Target sequence: MPAKAEFKPKAGDRVLAEWGSETFEEATIKSVEGGKAQVVFGDNSENSVKLPEEVMPIPSTAIKVAPGDYVLGQYPFQKAMWIGGRVNSANGATVNIKFSNTDADSDVPADKVVKAPDYMIPAIKKDLNQ

Starting nanobody (VHH) sequence: QVQLQESGGGLVQPGGSLRLSCAASGSTSSIRTQGWYRQAPGKQREQVATISSLGVTDYADSVKGRFTISRDNAKNTVYLQMNSLKPEDTAVYYCNAFFYKDLGKFTVSWGQGTQVTVSS

The target was a DUF4537 domain-containing protein from an Acidobacteriota bacterium. Its site combined aromatic and nonpolar side chains (W19, Y75, F77, M81, I83) with acidic ones (E22, E25, D43, D127). Numbering runs sequentially along each chain and follows no antibody scheme.

In the starting binder, R32 of CDR1 paired with target E25 and D43, while CDR2 lay against target D43 and S45. CDR3 covered much of the nonpolar surface, and framework residues Y37, R45 and W110 gathered around target F77. Every structure and every verdict on binding here was computed, not measured.

Step 1, K105T in CDR3, was predicted to weaken binding. The lysine had formed salt bridges with target E22 and D127 and a hydrogen bond to the backbone of target F99. The short, neutral threonine only rested against target K126, the pose shifted, and binder F106 left target W19. Losing the charge pairs with nothing to replace them probably explained the decline.

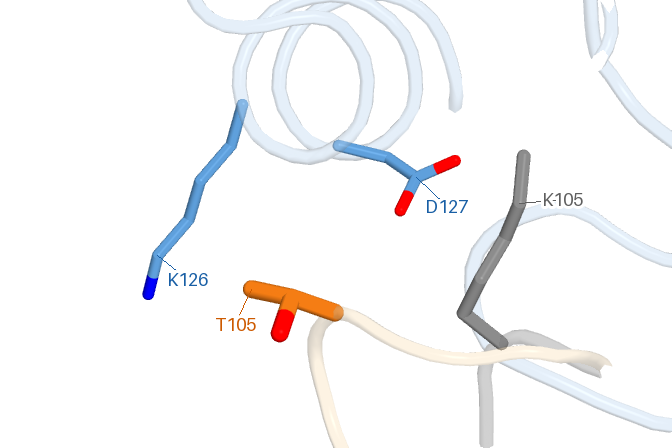
K105T near target K126 and D127, with the old binder laid onto the new pose, the old side chain gray, the new one orange and target residues blue. Only one of the repeated predictions is pictured each time, with dashes for its possible hydrogen bonds; the text counts only contacts that most of the models share.

In step 2, L54R/L103H/K105N, predicted affinity fell. Binder positions 54 and 103 kept their respective contacts with target S45 and S21, but N105 touched target D127 without either salt bridge. Binder F106 also traded target W19 and M81 for Y75. The lost charge pairs were again a plausible cause, although no substitution was isolated.

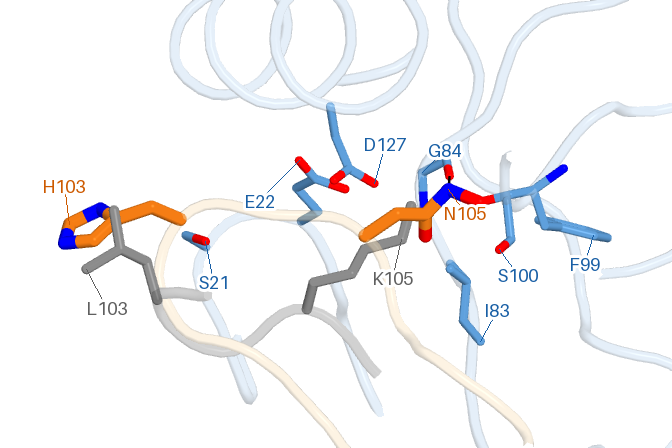
K105N and L103H, with target S21, E22 and D127.

Step 3 made Y100K/T107A in CDR3 and was predicted to strengthen binding. Like the tyrosine, K100 lay against target W19, but it added a hydrogen bond to that residue's backbone. Lysine can serve both roles because its hydrocarbon stem ends in a hydrogen-bond donor. Position 107 had no stable contact before or after, so K100 was the likelier contributor, though untested alone. Both substitutions entered the incumbent, the best design so far.

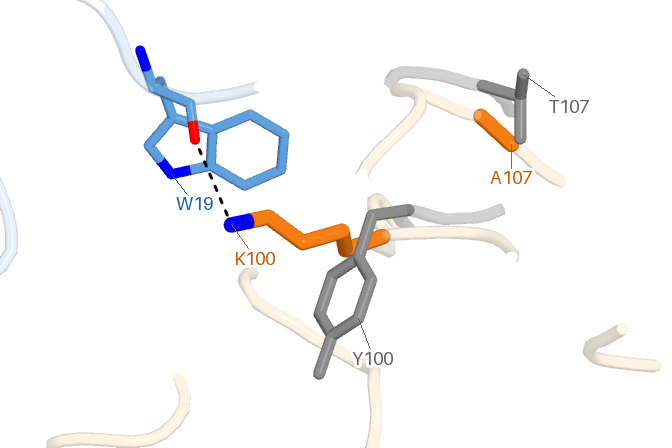
Y100K/T107A, with target W19.

Predicted affinity rose with R32K in step 4. The lysine preserved the salt bridges to target E25 and D43 and the contact with W19, while its packing moved from target D43 to M81. Binder V56 also reached target N44. The slimmer cation may have fitted better between the acids and the nonpolar patch, and it was carried forward.

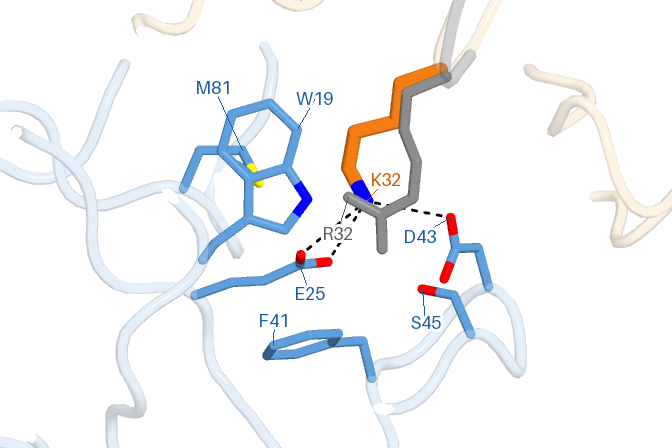
R32K among target W19, E25, D43 and M81.

Step 5, K32R/L54I, lowered predicted affinity. The arginine paired with target D43 but lost E25 and M81, while I54 in CDR2 moved from target S45 to D43 and N44. Undoing the previous gain may have been enough to explain this, leaving the isoleucine's effect uncertain.

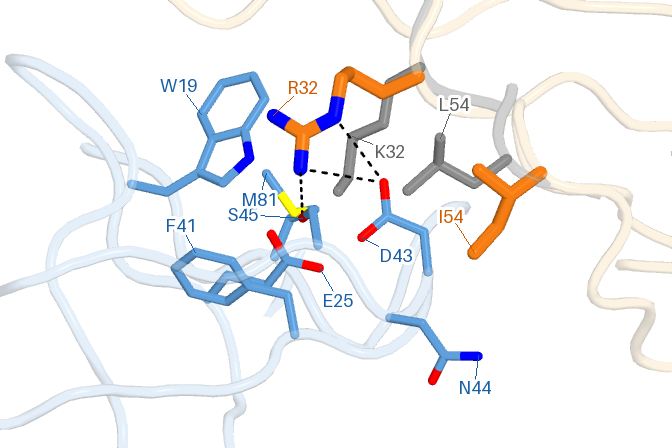
K32R/L54I, with target E25, D43, N44 and S45.

K32Y, in step 6, was predicted to weaken binding. Tyrosine still lay against target W19 and M81, but a neutral ring could not form the salt bridges to E25 and D43. Nonpolar contact alone therefore seemed insufficient at this position.

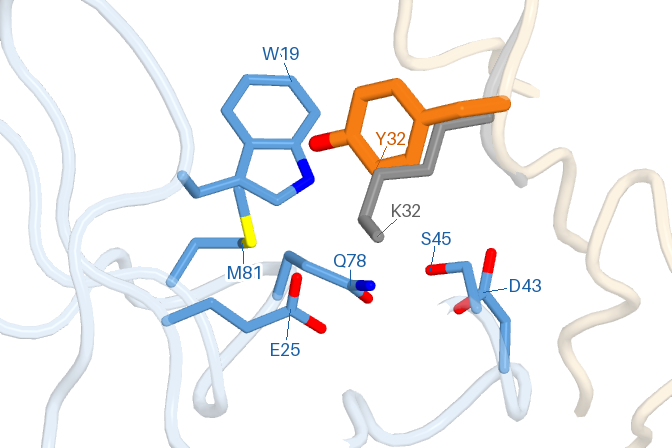
K32Y among target W19, E25, D43 and M81.

With K32R/F106P in step 7, predicted affinity fell. Arginine retained both salt bridges this time. In CDR3, F106 had touched target W19, Y75, Q78, M81 and I83, whereas proline reached only W19. Proline also restricts the backbone, so the cost could have come from the altered loop, the arginine or both.

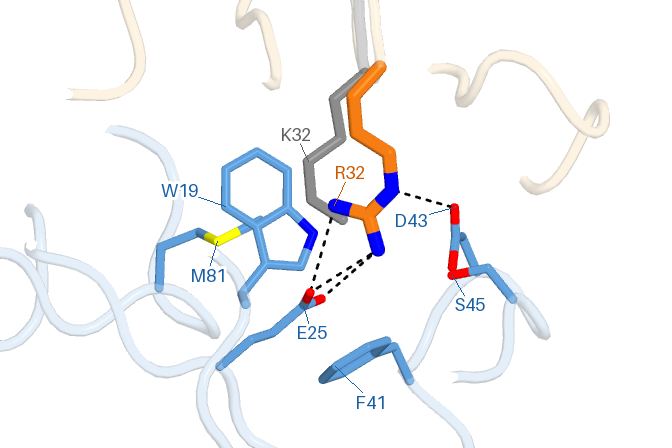
K32R, with target W19, E25, D43 and M81.

Step 8 introduced L103R/K105I/V108Y, and predicted affinity fell sharply. Position 103 lost its backbone hydrogen bond to target S21, and I105 merely grazed that serine, giving up the salt bridges to target E22 and D127. Y108 settled against target Y75 and D103, which valine had only brushed, but binder F106 lost Y75. The added packing apparently could not repay the loss of the loop's polar anchors.

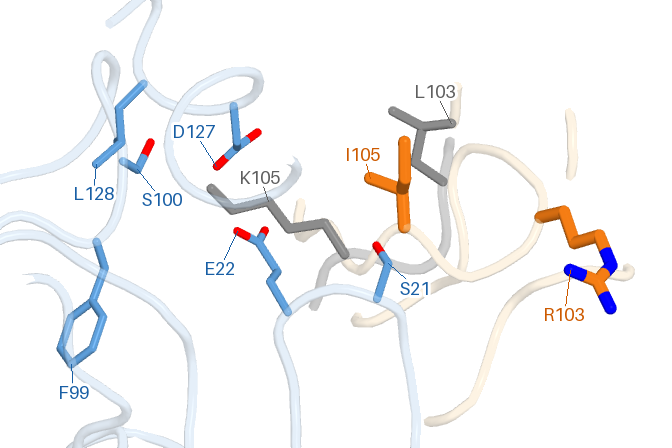
K105I and L103R, with target S21, E22 and D127.

Step 9, K32E/T33S/K105M, was predicted to weaken binding greatly. The complex could not be modelled reliably, so the new contacts were unknown. Binder T33 had only skimmed target Q78, but both lysines had paired with target acids. Removing them and placing a negative charge near target E25 and D43 plausibly turned attraction into repulsion.

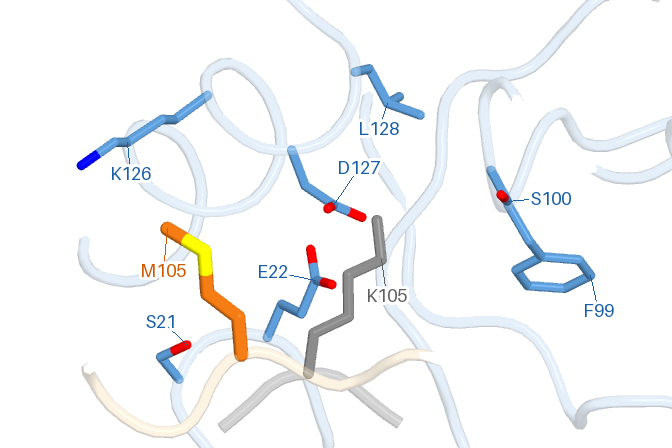
K105M, with target E22, K126 and D127.

K101R/K105T left predicted affinity about level in step 10. T105 touched target E22 without the lysine's salt bridges, but R101 paired with target D127, where K101 had made no lasting contact. The backbone of binder G104 also gained a hydrogen bond to target S21. These additions may have offset the loss seen in step 1, but the incumbent stayed.

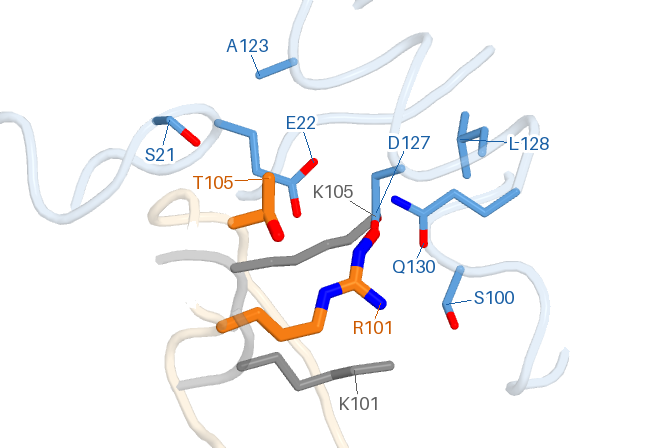
K101R/K105T, with target S21, E22 and D127.

Step 11 placed S52Q/V56I in CDR2, and predicted affinity dropped. Q52 stayed against target D43 and added a hydrogen bond to its backbone. However, I56 made only glancing contact where valine had packed against target D43 and N44, and binder L54 lost target S45. The larger side chains may have disturbed the seating of the loop.

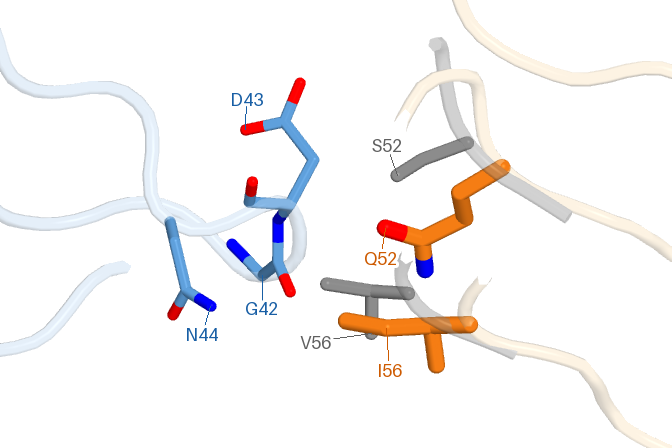
S52Q/V56I beside target G42, D43 and N44.

Step 12, F99W/K105T/F106A, was predicted to strengthen binding. A106 kept only target I83 from the phenylalanine's broad packing, but its backbone gained a hydrogen bond to target E22. T105 rested on E22 without the former salt bridges, and W99 brushed target W19, where the old residue had lacked a stable contact.

Elsewhere, binder F98 moved from target Y75 and F77 to W19 and M81, covering surface that F106 had vacated, and binder T33 met target Q78. In this design, binder K101 paired with target D127. The gain seemed to reflect a reorganized CDR3 and could not be assigned to one substitution. All three joined the incumbent.

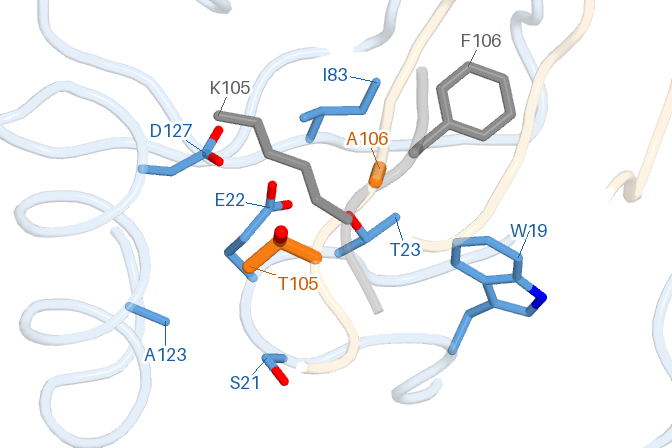
F106A and K105T, with target W19, E22 and I83.

Predicted affinity fell in step 13 with K101R/T105K. Position 101 kept its salt bridge to target D127, and K105 recovered its bonds to target E22, D127 and the F99 backbone. However, binder A106 lost its backbone hydrogen bond to E22. In the reorganized loop, that bond may have mattered more than additional charge pairs.

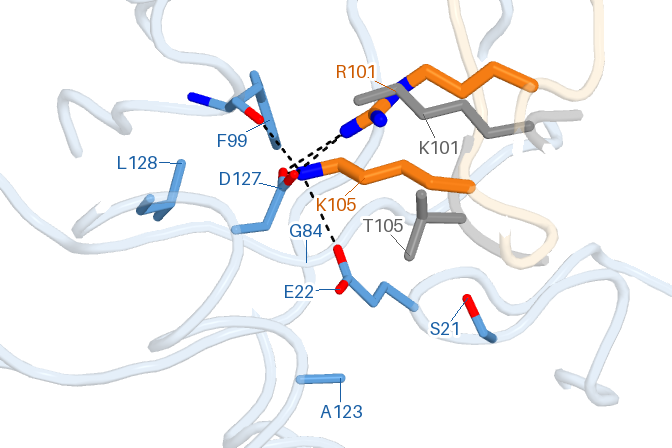
K101R/T105K, with target E22, F99 and D127.

Step 14 made K32R alone and was predicted to weaken binding. Arginine kept the same target partners, W19, M81, E25 and D43, and binder T33 and T105 even gained hydrogen bonds. The contacts did not explain the result, although it agreed with step 4.

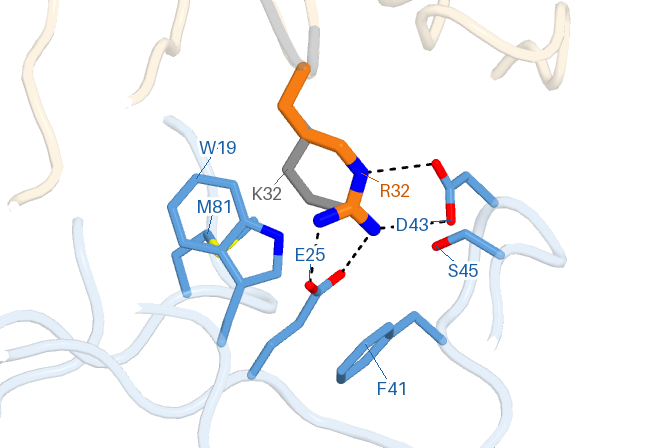
K32R beside target W19, E25, D43 and M81.

F98V/G104L, in step 15, brought a large fall in predicted affinity, and no dependable pose emerged. F98 had covered target W19, Q78, M81 and I83, while G104 had shared a backbone-to-backbone hydrogen bond with target S21. Valine may have been too small for that patch, or leucine unable to adopt glycine's backbone shape. The two effects were not separated.

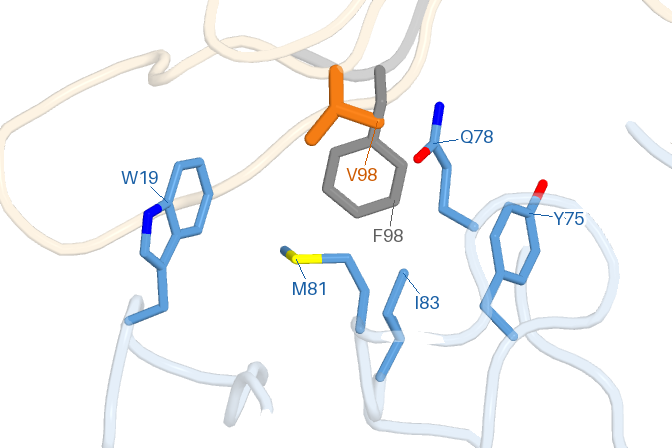
F98V, with target W19, Q78, M81 and I83.

In step 16, K101R left predicted affinity essentially unchanged. Either side chain formed a salt bridge with target D127, suggesting that charge mattered more than shape here. The incumbent kept its lysine.

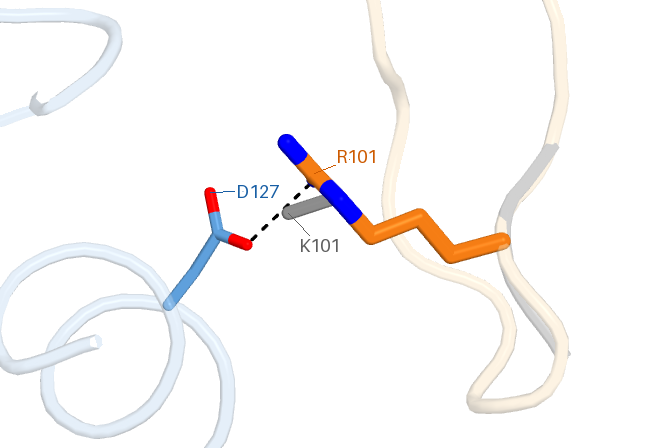
K101R beside target D127.

The best design overall came from step 12 and carried R32K/F99W/Y100K/K105T/F106A/T107A. Its interface was modelled with confidence, and its predicted binding was far stronger than that of the start.

Final sequence: QVQLQESGGGLVQPGGSLRLSCAASGSTSSIKTQGWYRQAPGKQREQVATISSLGVTDYADSVKGRFTISRDNAKNTVYLQMNSLKPEDTAVYYCNAFWKKDLGTAAVSWGQGTQVTVSS

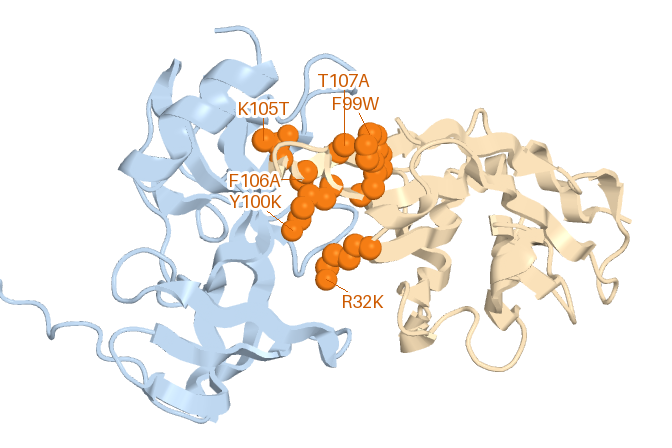
The whole final complex, with the target pale blue, the binder pale orange and side chains that differ from the start as orange spheres.

Taken together, the predictions favored a binder that covered the nonpolar patch and placed cations at the nearby acids. At binder position 32, facing target E25 and D43, lysine did better than arginine or tyrosine, whereas either lysine or arginine served at 101, facing target D127. The favored CDR3 had aromatic F98 on target W19, M81 and I83, and K100 bonded to the W19 backbone. Its small residues G104, T105 and A106 ran along target S21 and E22, held partly by backbone hydrogen bonds. Compact S52 and V56 suited the surface at target D43. Framework Y37, R45 and W110 held target F77 but were never varied.

The predictions disfavored removing the positive charge at binder position 32, enlarging 52 and 56 together, and shrinking F98 while replacing G104. They also disfavored giving up K105, except in designs where position 101 took over the pairing with target D127.